Scientist: The target is a DUF3343 domain-containing protein from an Oscillospiraceae bacterium, possibly just one domain of it, and the binder is a 73-residue minibinder.

Target sequence: MKYYIAVFSSITFANRIKKKLENSPGYITLMHTPMQLSEKGCSYSLRFKEDKLNSVIETAKMMNIKIVSIYTEDNNKYIKIQ

Starting binder: GDEDDYFEGFSPEQRAAIRRLDRIYDPWFRKLKRFLEENPNNEGGREQFRRRKRRFERKYDRAMRRVDEILDN

A model of the two together, with the target as the first chain:
Amino acid sequence: MKYYIAVFSSITFANRIKKKLENSPGYITLMHTPMQLSEKGCSYSLRFKEDKLNSVIETAKMMNIKIVSIYTEDNNKYIKIQ
Amino acid sequence: GDEDDYFEGFSPEQRAAIRRLDRIYDPWFRKLKRFLEENPNNEGGREQFRRRKRRFERKYDRAMRRVDEILDN
């Protein structure tokens, strides 16, 4: 099963986006950024499925929140897409 | 990249509010992660910790709504 990981520089940024989107159907959760993906100061991420990808990107844009990077996650394999 | 670029477009007041929330919640979230890593099969302790996590998240959500007011105005 394929997931997406959006990395943020602040737990507050990640959580603000999660709160805007969590009332819609679908999976979205706050997590620590996997160690493989960690950049300095960027320890928090949102994990979600493809049906939330556009919403996460658009909500971050509307709230002036920069996404550090976005990866696909498939069986603990990560591919950077943004 | 430059870490300060992630706060581009926020006023000094907005940056201070965001960082204040981060300072409150970063240590708690790290403590949660450590507890779960150290107690992978302790279901009783995990349930207790889940209740504490929910309580903390409600407090954080209230504080975040105040920050949203600063950010939206």
């Amino acid at each position: 099963m394929k997931y997406y990981i959006a990395v943020f520089s602040s737990i507050t940024f990640a959580n603000r986006i999660k709160k805007k989107l969590e009332n819609s159907p679908g999976y979205i959760t706050l997590m620590h950024t996997p160690m493989q993906l960690s950049e300095k100061g960027c320890s928090y991420s949102l994990r979600f499925k493809e049906d939330k990808l556009n919403s996460v990107i658009e909500t971050a844009k509307m709230m002036n929140i920069k996404i550090v990077s976005i990866y696909t996650e498939d069986n603990n394999k990560y591919i950077k897409i943004q | 990249g430059d870490e300060d670029d992630y706060f581009e477009g926020f006023s000094p007041e907005q940056r201070a509010a965001i960082r204040r929330l981060d300072r409150i919640y970063d240590p708690w979230f790290r403590k949660l992660k450590r507890f779960l890593e150290e107690n992978p099969n302790n279901e009783g302790g995990r349930e207790q910790f889940r209740r504490r996590k929910r309580r903390f998240e409600r407090k954080y959500d209230r504080a975040m709504r105040r920050v949203d007011e600063i950010l939206d105005n």

Where do they meet?

Colleague: Around a target helix bearing Thr12, Phe13, Arg16 and Lys19, with Ser10, Asn64 and Lys66 in nearby loops and His32 and Tyr44 on strands. The binder contributes a loop and two helices. All structures and binding effects here are computed, not measured.

Scientist: True or false: mutating the binder's Asp22 to Met and Leu71 to Phe strengthens binding.

Colleague: False; predicted binding gets far weaker. Asp22, in the first helix, hydrogen-bonds to target Ser10 and Thr12, including the Thr12 backbone, which methionine is poorly suited to do. Leu71, in the second helix, rests against target Arg16. The variant cannot be placed reliably, so its contacts are unknown.

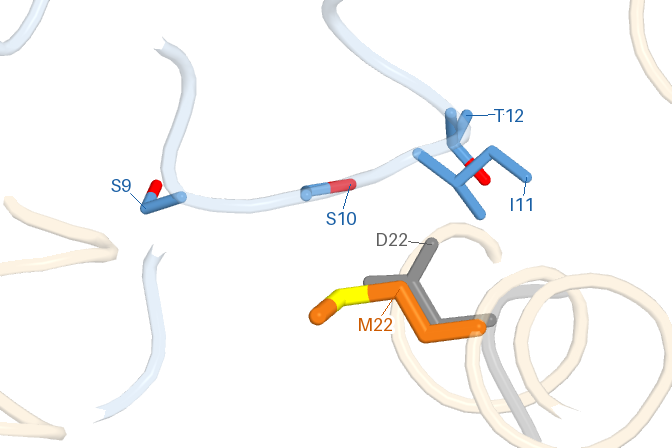
Asp22 to Met, overlaid on the earlier pose near target Ser10 and Thr12, with the old side chain gray, the new orange and target residues blue. In every panel, a dashed line is a polar contact in that particular model; a bond that most other predictions lack is treated as absent in the text.

Scientist: What is the expected outcome of Glu8 to Lys with Asp22 to Pro?

Colleague: Probably greatly diminished binding, with no dependable pose. Glu8, in the binder's loop, forms a salt bridge with target Lys66, so lysine would bring like charges together. Proline removes Asp22's hydrogen-bonding group and may distort the helix. Either could be responsible.

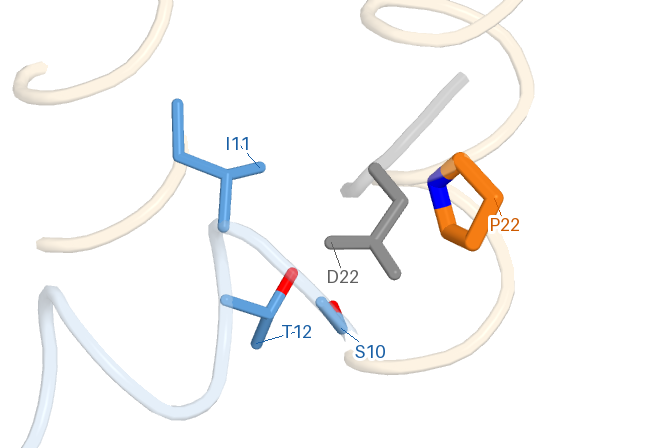
Asp22 to Pro beside target Ser10, Ile11 and Thr12.

Scientist: Is binding enhanced by Tyr6 to His with Asp22 to Met?

Colleague: No, it is predicted to fall sharply, and the placement is again uncertain. The loop's Tyr6 lies against target Ser9, Lys66 and Val68, where histidine would offer less surface. Losing Asp22 is common to these steps, making it the likelier cause. The starting design stays.

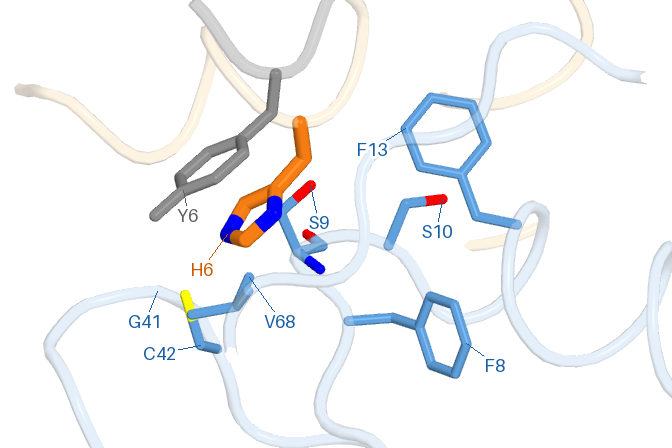
Tyr6 to His, overlaid on the earlier pose near target Ser9 and Val68.

Scientist: Help me understand how Phe10 to Tyr with Pro27 to Arg affects recognition.

Colleague: Predicted recognition improves greatly. Tyr10, in the loop, keeps the ring's contacts with target Phe13 and Asn64 and adds a hydrogen bond to the Asn64 backbone. Position 27 has no lasting target contact either way, though removing proline may steady the first helix. Binder Tyr25 now meets target Tyr44, while binder Asp26 loses its packing there and Phe29 leaves target Ile11 and Met31. The mutations' effects cannot be separated, and both enter the best design so far.

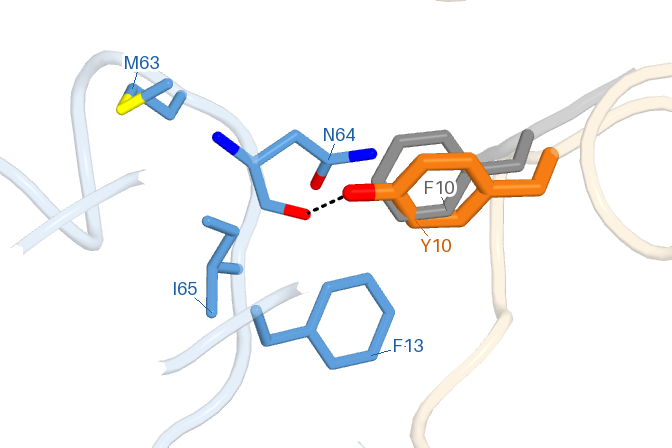
Phe10 to Tyr beside target Phe13 and Asn64.

Scientist: On that design, is the effect of Tyr10 to His with Asp68 to Tyr positive, negative or null?

Colleague: Strongly negative for predicted affinity. His10 still touches target Phe13 but loses Asn64, hydrogen bond included. On the second helix, Tyr68 lies against target Arg16 but lacks the charge for aspartate's salt bridge. Binder Tyr60 also switches its hydrogen bond from target Asn15 to Thr12. The lost polar pairings plausibly outweigh the new contacts.

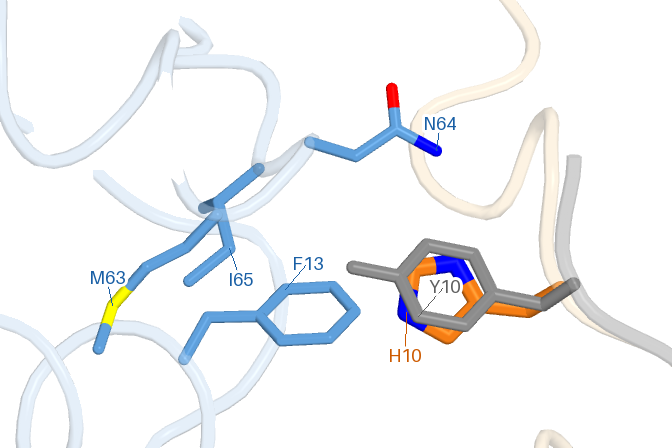
Tyr10 to His beside target Phe13 and Asn64.

Scientist: What's Ile18 to Val with Met64 to Leu likely to do to binding?

Colleague: Likely enhance it. Val18, in the first helix, sits against target Thr12 and Phe13 as isoleucine does. In the second helix, Met64 leans on target Asn15, Arg16 and Lys19, whereas Leu64 only grazes these and Thr12. The contacts don't explain the gain, but both mutations join the best design so far.

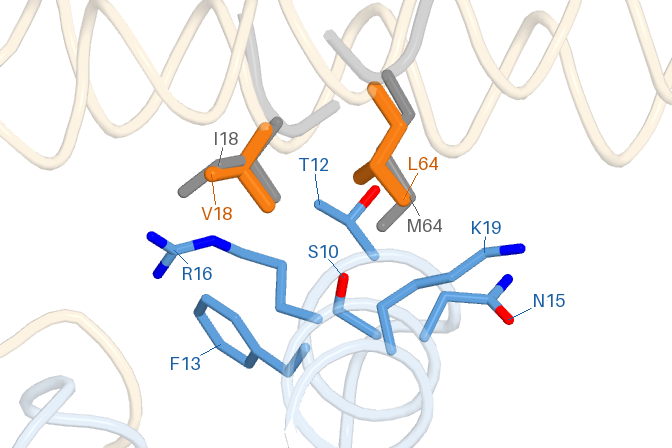
Met64 to Leu and Ile18 to Val near target Thr12, Phe13, Asn15, Arg16 and Lys19.

Scientist: True or false: Phe7 to Leu with Glu8 to Gly strengthens binding.

Colleague: False; modelled binding gets much weaker. Leu7 preserves the contact with target Phe13, but Gly8 loses the salt bridge to target Lys66 and the backbone hydrogen bond to Asn64. Binder Tyr10 also lets go of that asparagine, so glycine's flexibility may loosen the whole loop.

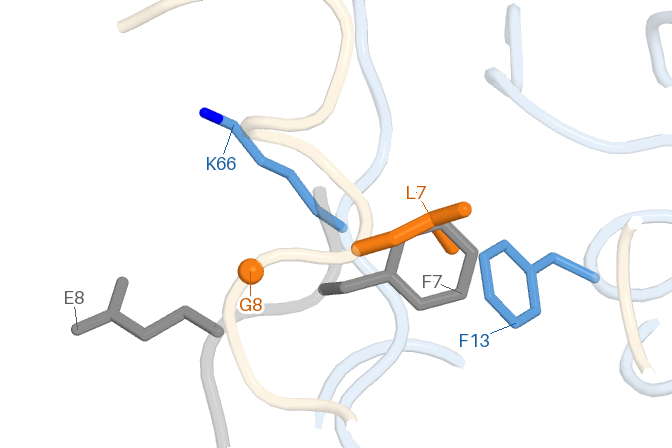
Glu8 to Gly and Phe7 to Leu near target Phe13 and Lys66.

Scientist: What should we expect from Phe7 to Tyr with Phe29 to Glu?

Colleague: Probably unchanged binding. Either ring at position 7 rests on target Phe13. Position 29, in the first helix, trades packing against target His32 for hydrogen bonds to His32 and Tyr44, perhaps an even exchange given the cost of taking glutamate out of water. Neither mutation is kept.

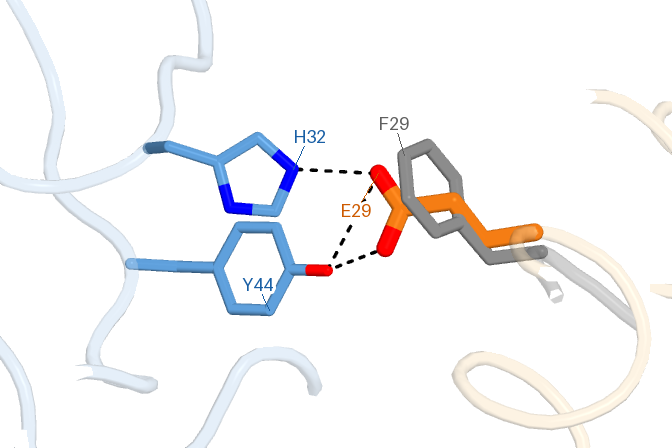
Phe29 to Glu beside target His32 and Tyr44.

Scientist: Is binding enhanced by Tyr6 to Val with Leu71 to Pro?

Colleague: No, it is greatly diminished in the prediction. The smaller Val6 no longer reaches target Val68, and Pro71 leaves target Arg16, possibly by disturbing the helix end. Salt bridges from binder Glu8 to target Lys66 and binder Asp72 to target Arg16 also vanish. New hydrogen bonds to target Ser9, Thr12 and Arg16 apparently don't compensate.

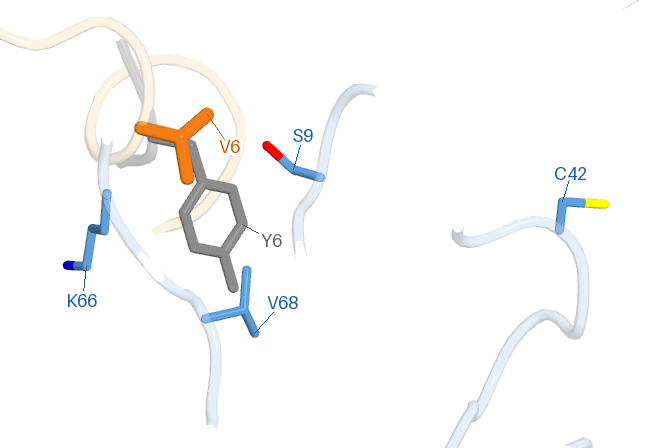
Tyr6 to Val beside target Ser9, Lys66 and Val68.

Scientist: I wonder how Asp5 to Pro with Asp68 to Glu affects recognition.

Colleague: Predicted recognition looks essentially the same. In the loop, Asp5's backbone hydrogen bond to target Lys66 gives way to a faint touch, and binder Glu8 loses its bond to target Asn64. Glu68 retains the salt bridge to target Arg16 and adds packing, suggesting either acid serves. The best design so far stands.

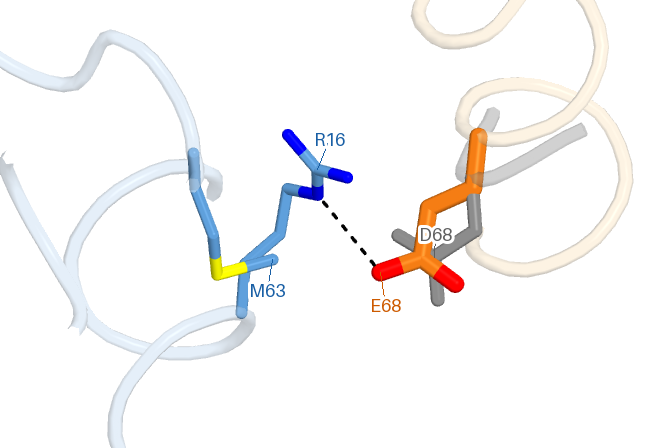
Asp68 to Glu near target Arg16 and Met63.

Scientist: Is the effect of Arg19 to Gln with Arg65 to Glu positive, negative or null?

Colleague: Null for computed affinity, so neither is adopted. These positions, in the first and second helices respectively, make no persistent target contact before or after. Binder Leu21 slips off target Thr12 at no apparent cost.

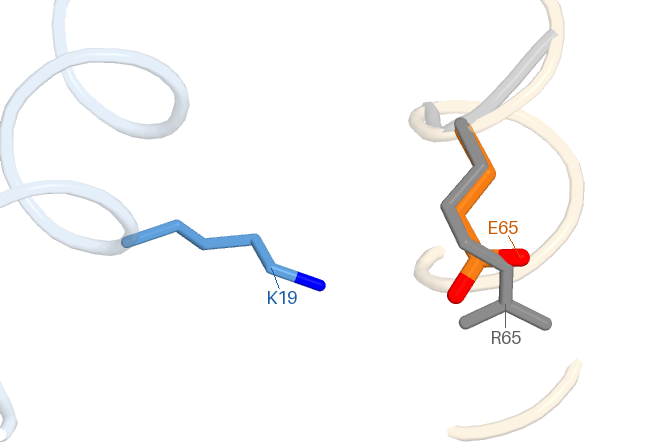
Arg65 to Glu with target Lys19.

Scientist: What's Pro40 to Gly with Asp68 to Glu likely to do?

Colleague: Likely nothing, and neither is carried forward. Loop position 40 doesn't engage the target with either residue. Glu68 again keeps the charge pairing with target Arg16 and lies against it, while binder Glu8's backbone bond to target Asn64 again seems dispensable.

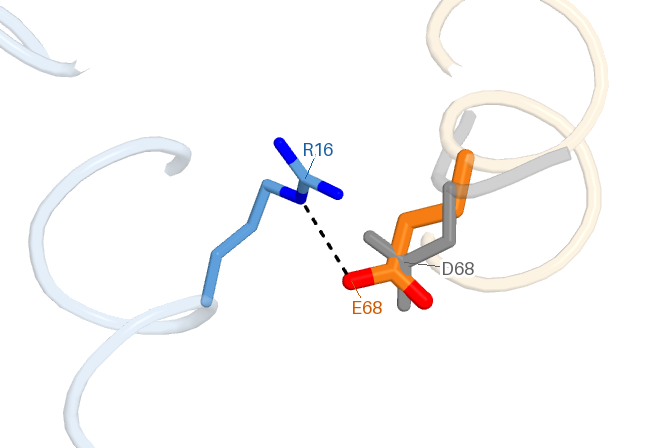
Asp68 to Glu beside target Arg16.

Scientist: True or false: Asp5 to Asn with Asp22 to Pro strengthens binding.

Colleague: False; predicted binding is far weaker, with no trustworthy pose. Asp5 bonds to target Lys66 through its backbone, which asparagine could also do. Suspicion falls on replacing Asp22, whose carboxylate suits the hydroxyls of target Ser10 and Thr12 and the exposed backbone at the start of that target helix.

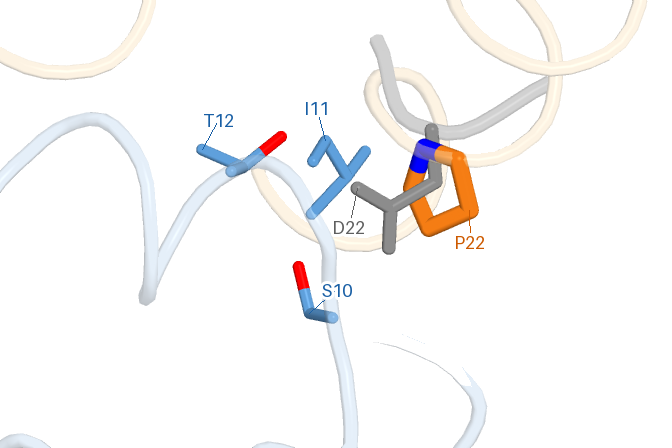
Asp22 to Pro, overlaid on the earlier pose near target Ser10, Ile11 and Thr12.

Scientist: What is the expected outcome of Asp5 to Lys with Phe7 to Tyr?

Colleague: Probably unchanged binding. Lys5 loses the backbone bond and only brushes target Lys66, while Tyr7 maintains the contact with target Phe13. The added hydroxyl seems to offer little here, and neither mutation is retained.

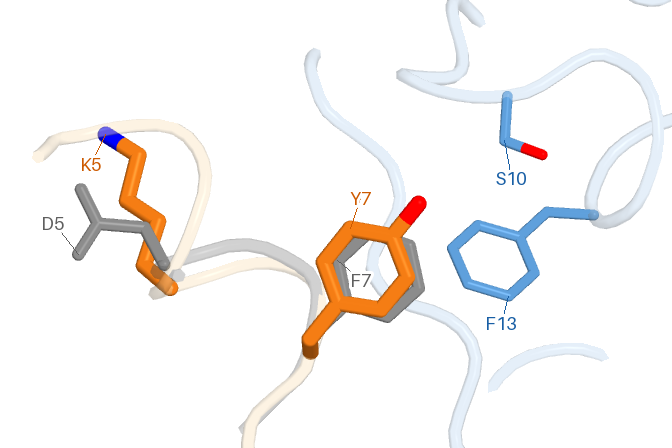
Phe7 to Tyr and Asp5 to Lys with target Ser10 and Phe13.

Scientist: Is binding enhanced by Phe29 to Lys with Leu71 to Val?

Colleague: No, it is predicted to be essentially unaltered. Lys29 gives up target His32, and the shorter Val71 scarcely reaches target Arg16. Elsewhere, binder Glu8's backbone bond and Leu21's packing go, while Val18 and Arg19 gain hydrogen bonds to target Thr12 and Ser9, respectively. These changes may balance out; the best design so far stays.

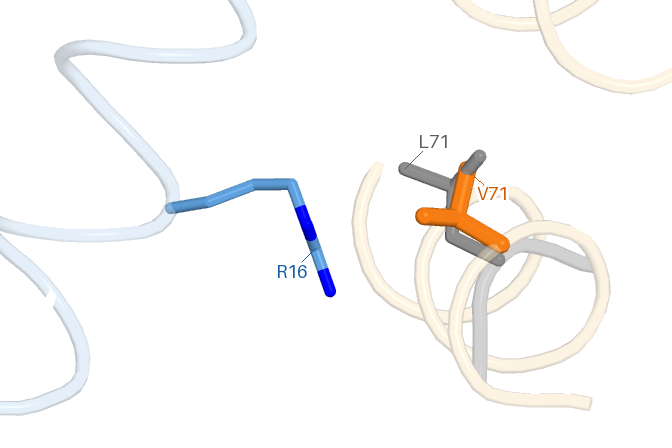
Leu71 to Val beside target Arg16.

Scientist: Help me understand what Val18 to Tyr with Leu64 to Tyr does to recognition.

Colleague: Modelled recognition suffers badly. Tyr18 keeps valine's contacts, Tyr64 presses closer than leucine, and both hydrogen-bond to target Arg16. But that arginine loses its salt bridge with binder Asp68, and binder Tyr60 switches from target Asn15 to Thr12. The bulky rings may displace better interactions than they supply.

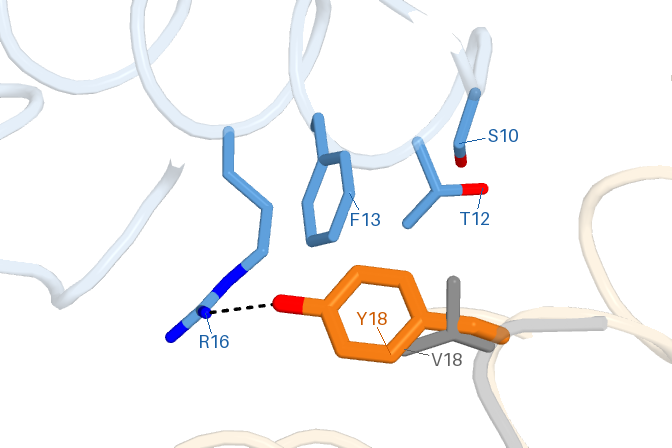
Val18 to Tyr near target Thr12, Phe13 and Arg16.

Scientist: Is the effect of Asp5 to Trp with Asp72 to Trp positive, negative or null?

Colleague: Strongly negative for predicted affinity. Trp5 loses target Lys66. Position 72, at the second helix's end, abandons its salt bridge with target Arg16 and meets target His32, Cys42 and Tyr44 in a shifted pose. Binder Glu8's salt bridge and Leu21's packing disappear too, so the new patch seems a poor trade.

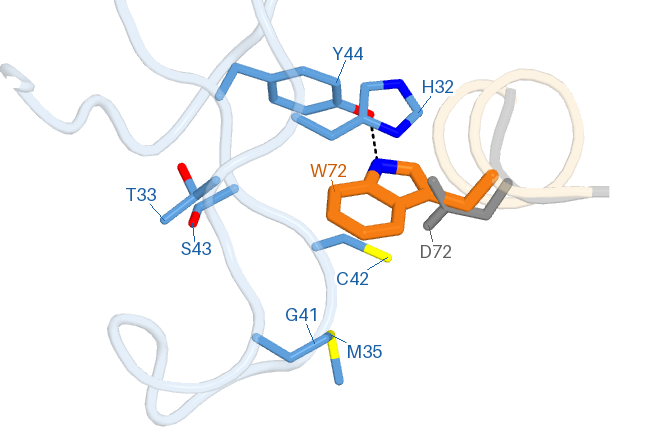
Asp72 to Trp near target His32, Cys42 and Tyr44, with the old binder overlaid on the new pose.

Scientist: Which design comes out best overall?

Colleague: The one carrying Phe10 to Tyr, Ile18 to Val, Pro27 to Arg and Met64 to Leu. It has a confidently modelled interface and is predicted to bind far better than the start.

Its sequence is: GDEDDYFEGYSPEQRAAVRRLDRIYDRWFRKLKRFLEENPNNEGGREQFRRRKRRFERKYDRALRRVDEILDN

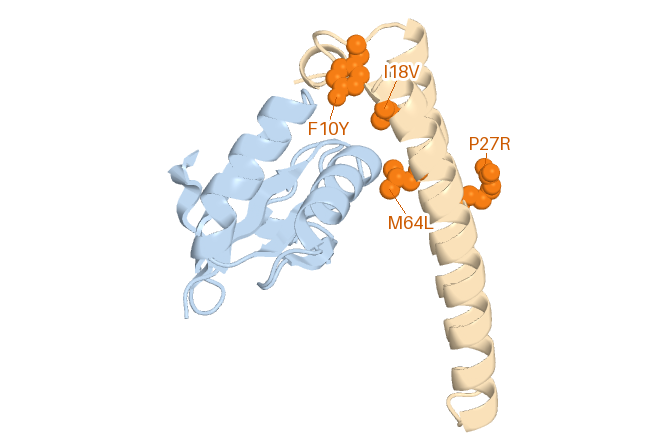
The final complex, with the target pale blue, the binder pale orange and side chains that differ from the start as orange spheres.

Scientist: So what does this target want from a binder?

Colleague: Every step pairs mutations, so individual roles are inferred. The predictions favor aspartate at binder position 22 for target Ser10 and Thr12, and tyrosine at 10 to cover target Phe13 while bonding to the Asn64 backbone. They favor acids facing the target's positive charges: Glu8 for target Lys66, and Asp72 plus aspartate or glutamate at 68 for target Arg16. Binder Asp61 also pairs with target Lys19, though no step tests it.

For packing, they favor aromatic rings at binder positions 6 and 7 and modest aliphatic side chains at 18 and 64, alongside arginine in place of proline at 27. Positions 5, 19, 29, 40 and 65 tolerate some change. They disfavor replacing Asp22, removing the charge at 8 or 68, putting proline into the contacting helices, and adding large aromatics at 18, 64 or 72, even when those make new contacts.